# Fitting a minibinder to a nucleoid-associated protein

The surface this binder covers is mostly helical and draws on both ends of the target chain, mixing leucines and methionines with charged side chains. The target is nucleoid-associated protein B1H07_02705 from Campylobacterota, possibly just one domain of it. All structures and binding effects described here are computed, and however plausible, none has been measured.

Target sequence: MFDPKDMSGMFEKLQEYSKQAREEQSQQIFNSSVGGGMVDISINGINEVVELNIDDELLDDKDSLKILLISAINDVLKQAEKNKEQQAVSLLSKVSPKTTE

Starting binder, 94 residues: MRELVELLERMMDAFVERAARTGSSSAGLMRYVGRVLKRRLREILEEAEREVEEVRRRGERGAERRIREIERAAINEIFDVFILFMLIYPLLFN

A model of the two together, with the target as the first chain:
Amino acid sequence: MFDPKDMSGMFEKLQEYSKQAREEQSQQIFNSSVGGGMVDISINGINEVVELNIDDELLDDKDSLKILLISAINDVLKQAEKNKEQQAVSLLSKVSPKTTE
Amino acid sequence: MRELVELLERMMDAFVERAARTGSSSAGLMRYVGRVLKRRLREILEEAEREVEEVRRRGERGAERRIREIERAAINEIFDVFILFMLIYPLLFN
Repeated sequence: MFDPKDMSGMFEKLQEYSKQAREEQSQQIFNSSVGGGMVDISINGINEVVELNIDDELLDDKDSLKILLISAINDVLKQAEKNKEQQAVSLLSKVSPKTTE
Repeated sequence: MRELVELLERMMDAFVERAARTGSSSAGLMRYVGRVLKRRLREILEEAEREVEEVRRRGERGAERRIREIERAAINEIFDVFILFMLIYPLLFN
């Protein structure tokens, strides 16, 4: 039978580590450049857009702009997802050396 | 300690099933993480049970205090594994 005080301490530790993890995620930057650099987008690890650049040549071509924007947005979201998966694997390795496979 | 491990395993299974139901692209990795961490919970439990059995078999003075120390350390390790699971889950499901 476990002690309720043990559960409380565990949740406090979880809250502390979760706060640290979110702060670290907000400092990460992912970039995508498409259309030979005509569209550039950057997001952070909590999926906030922090930079968007569009070449003036696209301002009169809405169809091309839409295609390149969708491509850039999807690309940077995929990068962020891959990074989160890599972070999960890294965290998993802390269990023991045998569990990293 | 065994009851705690069984509770945490059920909670972890529920989280993994939720990830699978939502169609997350990381559902496979989440199942793997769940499998690895549940295996670690069982290793901690079984090691602690072996240590307690050895202390009781030897019957030395202070055995009850030593058993309490073993169980406390195991509980702390078990919680650390669950905390790790809870830190990983939002990375893969979020």

Each variant is made from the best design so far and compared with it. Mutations are always in the binder.

## Helix 2 and the helices beside it

What happens when leucine 37, in helix 2, changes to tyrosine?

Result: The variant is a poorer predicted binder. Tyrosine lies against target Leu92 and Val95 as leucine did, but binder Leu84 loses target Leu91. The larger ring may disturb the packing nearby.

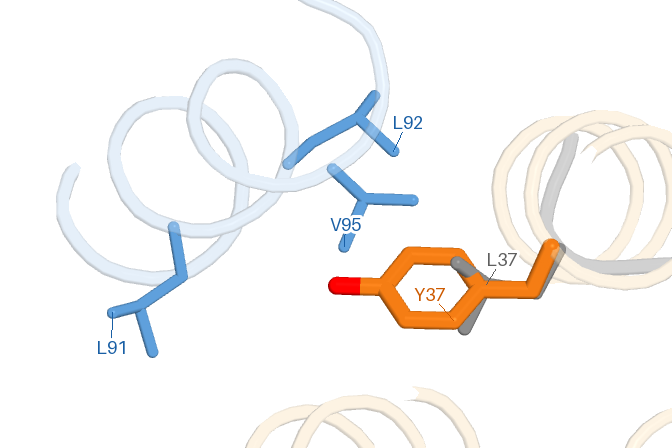
Leucine 37 to tyrosine near target Leu91, Leu92 and Val95, with the old side chain gray, the new one orange and target residues blue. Only one of the repeated predictions is pictured each time, with dashes for its possible hydrogen bonds; the discussion ignores those that don't recur across predictions.

How does helix 1 take aspartate 13 to asparagine together with phenylalanine 15 to histidine?

Result: This is a better predicted binder, and both mutations are carried forward. Neither position holds a steady contact with the target before or after, so the contacts do not explain the gain, and neither mutation can be credited alone.

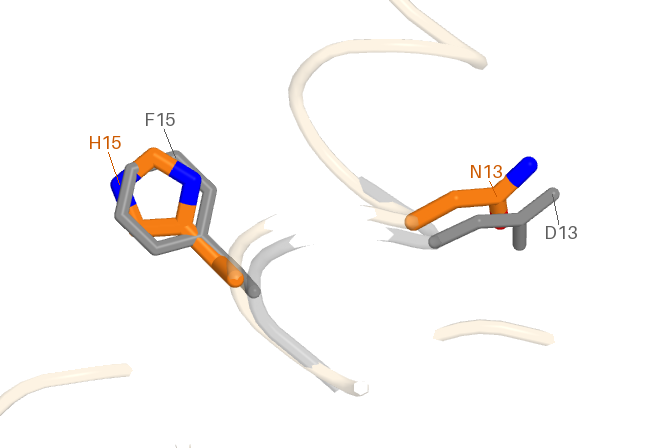
Aspartate 13 to asparagine and phenylalanine 15 to histidine, with no target residue close enough to draw.

What about valine 36 to tyrosine in helix 2, with leucine 92 to methionine in helix 3?

Result: The pair gives a much poorer predicted binder. Tyr36 keeps valine's contact with target Leu92, reaches Val95 and hydrogen-bonds to Ser96. Binder Met92 keeps target Ala88 but loses Glu85. Either mutation could be responsible, and added contacts evidently do not guarantee a gain.

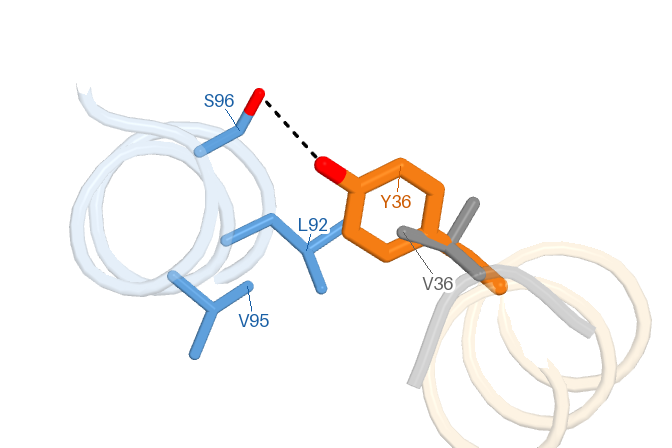
Valine 36 to tyrosine near target Leu92, Val95 and Ser96.

## Helix 3 across the target's surface

What does phenylalanine 79 to proline do in helix 3?

Result: It makes a much poorer predicted binder. The phenylalanine rests on target Asp6, Met7 and Met10, while the proline variant cannot be placed reliably on the target. Proline lacks a backbone amide hydrogen, so it probably disrupts the helix as well as removing a large hydrophobic side chain.

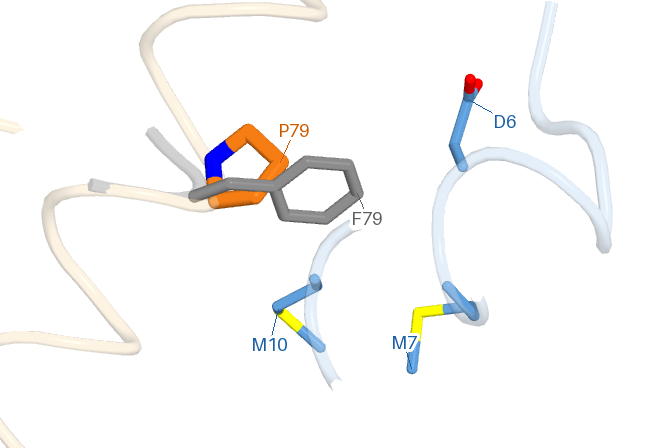
Phenylalanine 79 to proline near target Asp6, Met7 and Met10.

Further along that helix, how does proline 90 to glutamate fare?

Result: A better predicted binder emerges and becomes the best design so far. Proline had no steady contact, whereas glutamate hydrogen-bonds to target Ser18. Binder Met11 also gains target Phe11, binder Leu91 gains target Gln25, and binder Leu92 gains target Lys84. The benefit may come from the new bond, a more regular helix, or both.

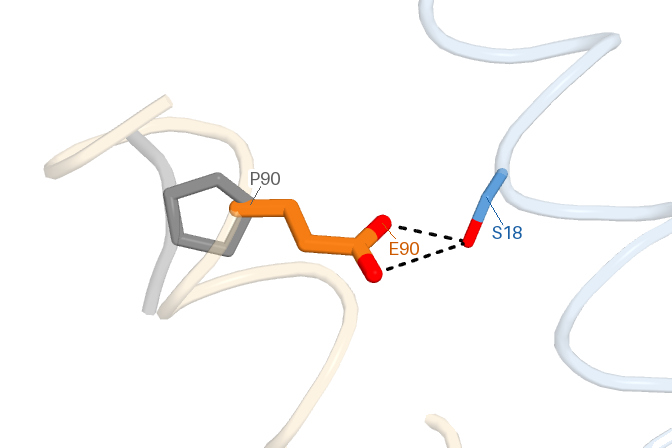
Proline 90 to glutamate near target Ser18.

What follows from arginine 31 to alanine in helix 2, plus phenylalanine 79 to leucine?

Result: The variant is about as good a predicted binder, and is not kept. Position 31 has no steady contact in either form. Leu79 holds target Asp6 and Met10 but lets go of Met7. Binder Met11, Ile83 and Leu91 lose target Phe11, Leu14 and Gln25 respectively, at little apparent cost.

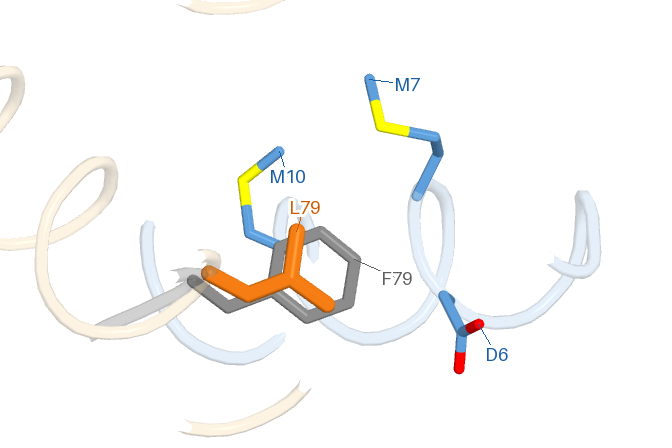
Phenylalanine 79 to leucine near target Asp6, Met7 and Met10.

How about methionine 1 to valine at the binder's tip, with isoleucine 83 to methionine in helix 3?

Result: Together they yield a much poorer predicted binder. Binder Met1 only grazed target Met1, and valine makes no steady contact. Ile83 nestles among target Met10, Lys13, Leu14 and Tyr17. Methionine there loses Met10, and binder Leu87 loses target Ser18. A looser fit at 83 is the likelier cause, though the mutations are not tested separately.

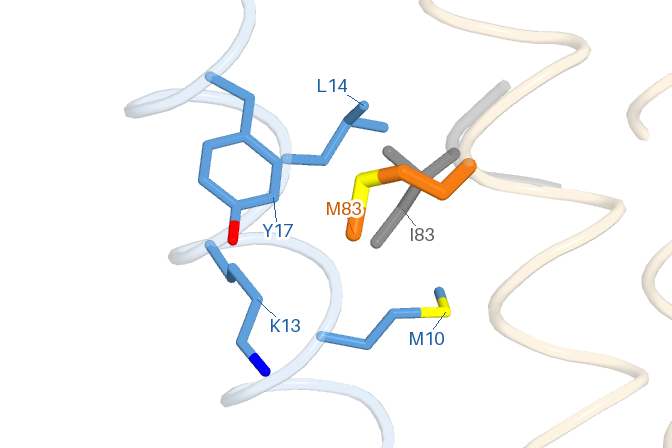
Isoleucine 83 to methionine near target Met10, Lys13, Leu14 and Tyr17.

What does phenylalanine 79 to leucine do alone?

Result: It is neither a better nor a poorer predicted binder, so phenylalanine stays. Again leucine keeps target Asp6 and Met10 without Met7, and binder Ile83 loses target Leu14. A sizeable, helix-friendly hydrophobic residue seems sufficient here, even without a ring.

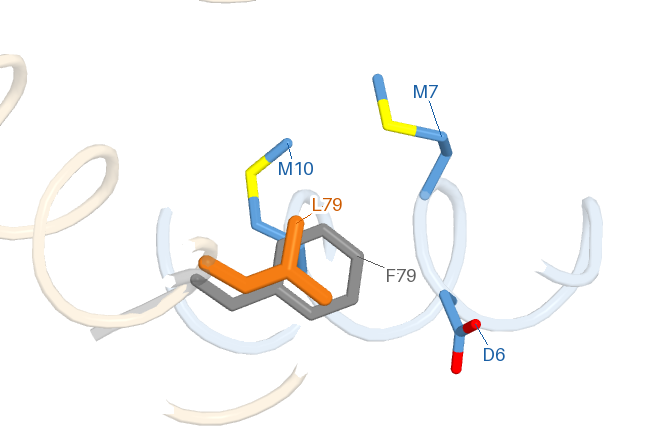
Phenylalanine 79 to leucine, as a single mutation, near target Asp6, Met7 and Met10.

Does leucine 84 to isoleucine, also in helix 3, make a difference?

Result: The two are comparable predicted binders, and leucine is retained. Both isomers pack against target Leu91 and Val95, probably because they offer similar nonpolar bulk. Binder Arg40 gains a hydrogen bond to the backbone of target Val95, and binder Val81 now touches that valine, with no evident benefit.

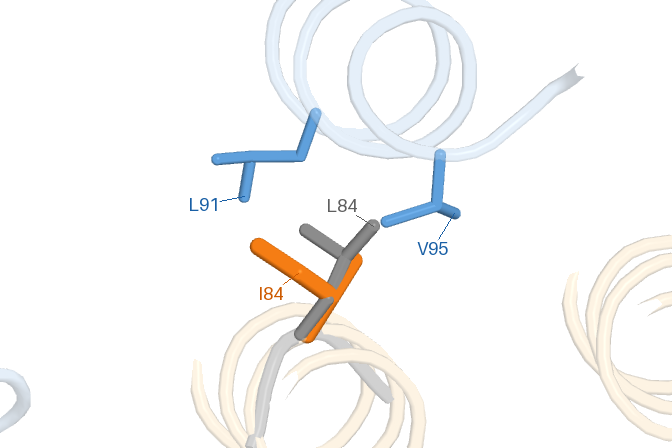
Leucine 84 to isoleucine near target Leu91 and Val95.

## Where helices 2 and 3 meet the target's last helix

What comes of leucine 37 to lysine, with phenylalanine 82 to leucine in helix 3?

Result: This combination is a much poorer predicted binder. Where leucine packed against target Leu92 and Val95, lysine merely brushes them, along with Ser96 and Glu101. Leu82 keeps phenylalanine's contact with target Met10. Binder Met11 loses target Phe11, binder Arg40 loses target Val95, and binder Glu90 loses its bond to target Ser18. A charge probably suits the nonpolar patch at 37 badly, but the smaller residue at 82 may share the blame.

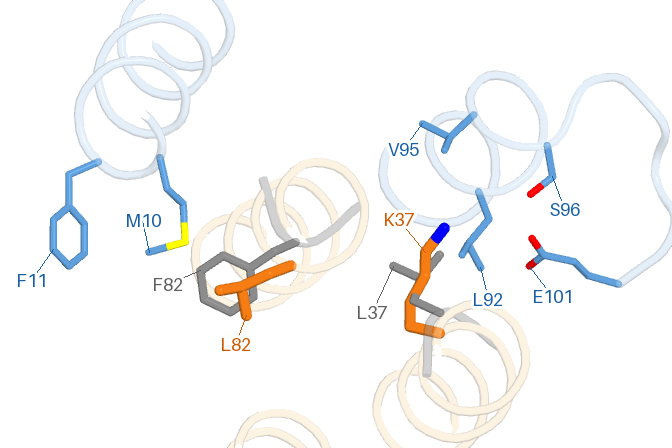
Leucine 37 to lysine and phenylalanine 82 to leucine near target Met10, Phe11, Leu92 and Val95.

Near the end of helix 3, what is the effect of leucine 91 to glutamate?

Result: The mutation leaves a poorer predicted binder. The leucine touches target Gln25, Lys84, Gln87 and Ala88, while glutamate keeps only Lys84. Even with these mostly polar neighbours, the site seems to favor nonpolar packing over a negative charge.

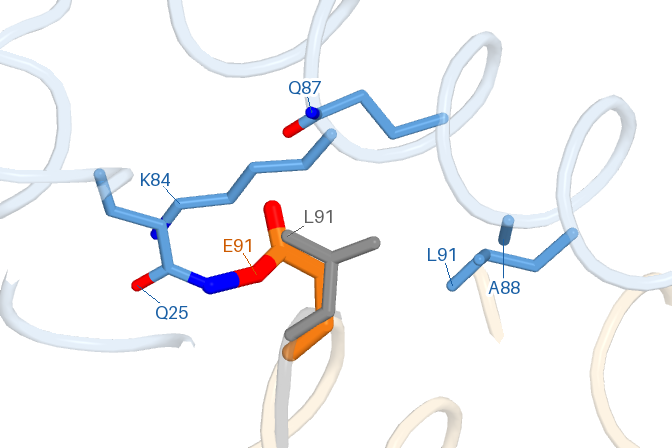
Leucine 91 to glutamate near target Gln25, Lys84, Gln87 and Ala88.

## Along helix 2 and back to helix 3

How does helix 2 respond to tyrosine 32 to histidine?

Result: The variant is a similar predicted binder and is set aside. Tyrosine packs against target Leu92, which the smaller histidine hardly reaches. That contact appears to contribute little.

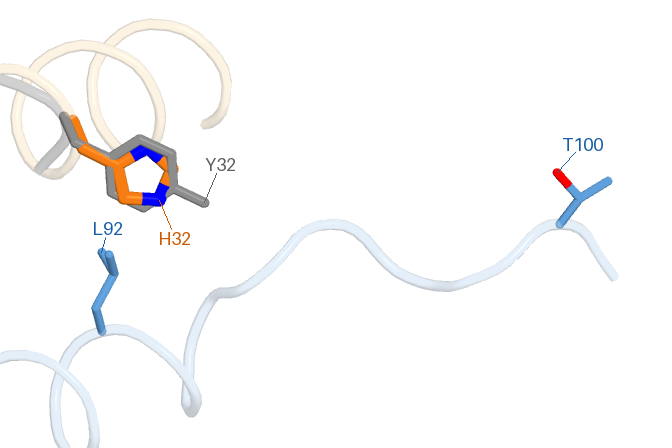
Tyrosine 32 to histidine near target Leu92 and Thr100.

Next door, what about arginine 31 to alanine by itself?

Result: It is much the same as a predicted binder, so arginine remains. Neither side chain steadily touches the target, which may be why the charge is dispensable.

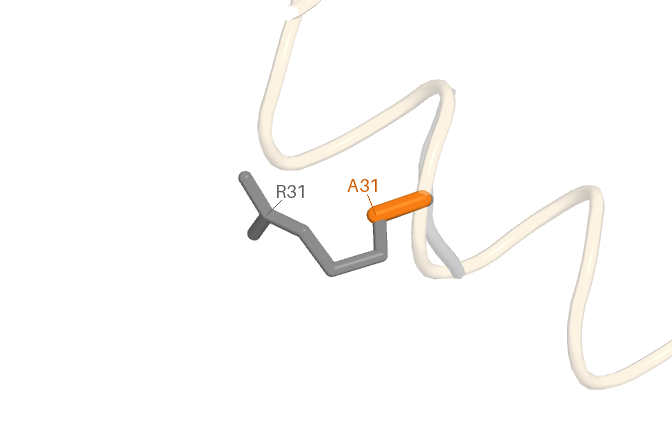
Arginine 31 to alanine, with no target residue close enough to draw.

What if arginine 39 changes to lysine in helix 2, and glutamate 71 to phenylalanine in helix 3?

Result: An about equal predicted binder comes out, and neither mutation is kept. Arg39 lay against target Glu101 and Glu71 skimmed target Met1, but neither replacement makes a steady contact. Both target residues are chain ends, probably too mobile to offer much grip.

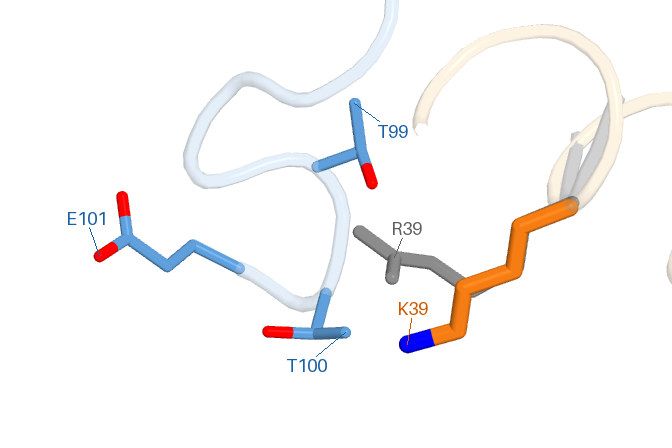
Arginine 39 to lysine near target Thr99, Thr100 and Glu101.

How do tyrosine 32 to tryptophan and arginine 39 to glutamine fare together?

Result: The variant is no better or poorer a predicted binder, and is not carried forward. Tryptophan packs against target Leu92 as tyrosine did, and glutamine gives up target Glu101. Position 32 seems to accept rings of different sizes, and the arginine again looks optional.

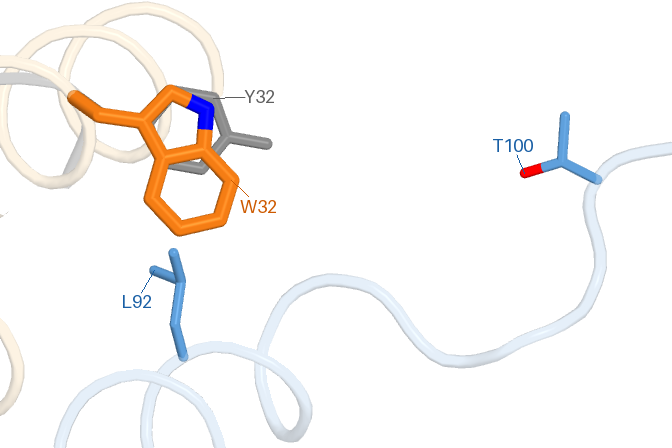
Tyrosine 32 to tryptophan near target Leu92 and Thr100.

What happens with valine 33 to tryptophan in helix 2, alongside phenylalanine 79 to valine?

Result: The outcome is a much poorer predicted binder. Val33 sat against target Leu92, and Phe79 against target Asp6, Met7 and Met10, but the variant has no trustworthy modelled position on the target. Tryptophan may crowd its site, and valine may be too short and too poor a helix former for 79. The effects cannot be separated.

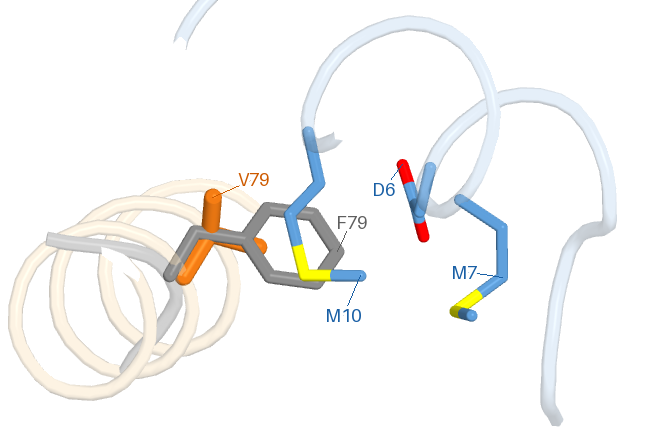
Phenylalanine 79 to valine near target Asp6, Met7 and Met10.

And asparagine 76 to aspartate, in helix 3?

Result: This is an essentially equivalent predicted binder, so asparagine stays. Neither residue holds a steady target contact, and the added charge seems to matter little.

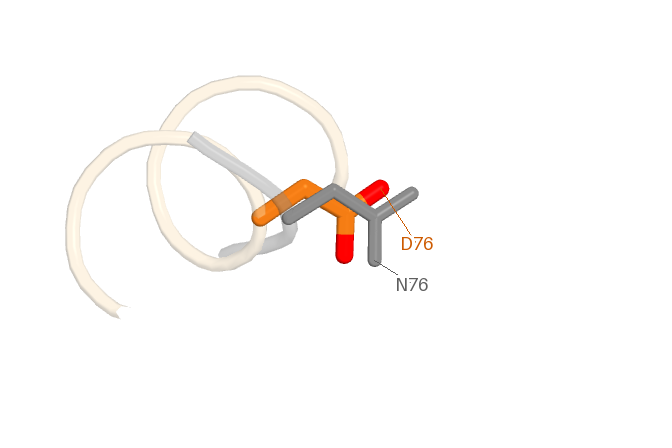
Asparagine 76 to aspartate, with no target residue close enough to draw.

## The whole interface

The best design overall carries aspartate 13 to asparagine, phenylalanine 15 to histidine and proline 90 to glutamate. It is a much better predicted binder than the start, and its interface is modelled with confidence.

Final sequence: MRELVELLERMMNAHVERAARTGSSSAGLMRYVGRVLKRRLREILEEAEREVEEVRRRGERGAERRIREIERAAINEIFDVFILFMLIYELLFN

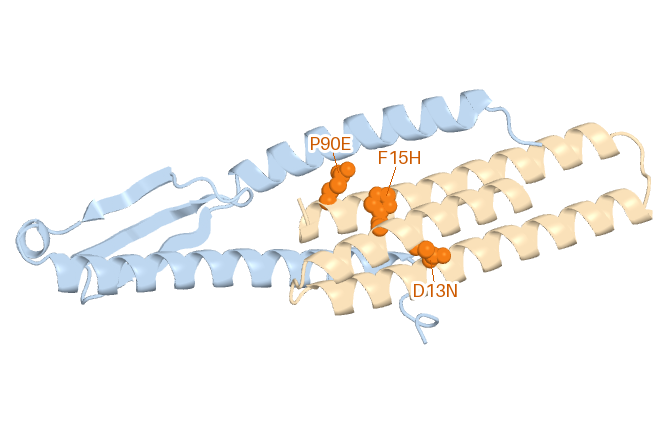
The final complex, with the target pale blue, the binder pale orange and the side chains that differ from the start as orange spheres.

## What this target wants

The predictions favor a largely hydrophobic helix 3. Binder Phe79, Phe82, Ile83, Met86 and Leu87 cover the target from Asp6 to Ser18, with leucine also acceptable at 79. Binder Leu84, Ile88, Leu91 and Leu92 meet the target's last helix, with isoleucine tolerated at 84. From helix 2, the aliphatic Val33, Val36 and Leu37 gather around target Leu92 and Val95.

Polar partners complete the modelled interface. Binder Glu90 bonds to target Ser18, and binder Asp80 forms an untested salt bridge with target Lys13. Binder Asn13 and His15 are favored as a pair, for reasons the contacts do not reveal, while positions 31, 32, 39, 71 and 76 tolerate the changes tried.

The predictions argue against proline at binder 79 or 90, tyrosine at 37 and glutamate at 91. With less certainty, since each came with another mutation, they also discourage large rings at 33 and 36, lysine at 37, valine at 79, leucine at 82 and methionine at 83 or 92.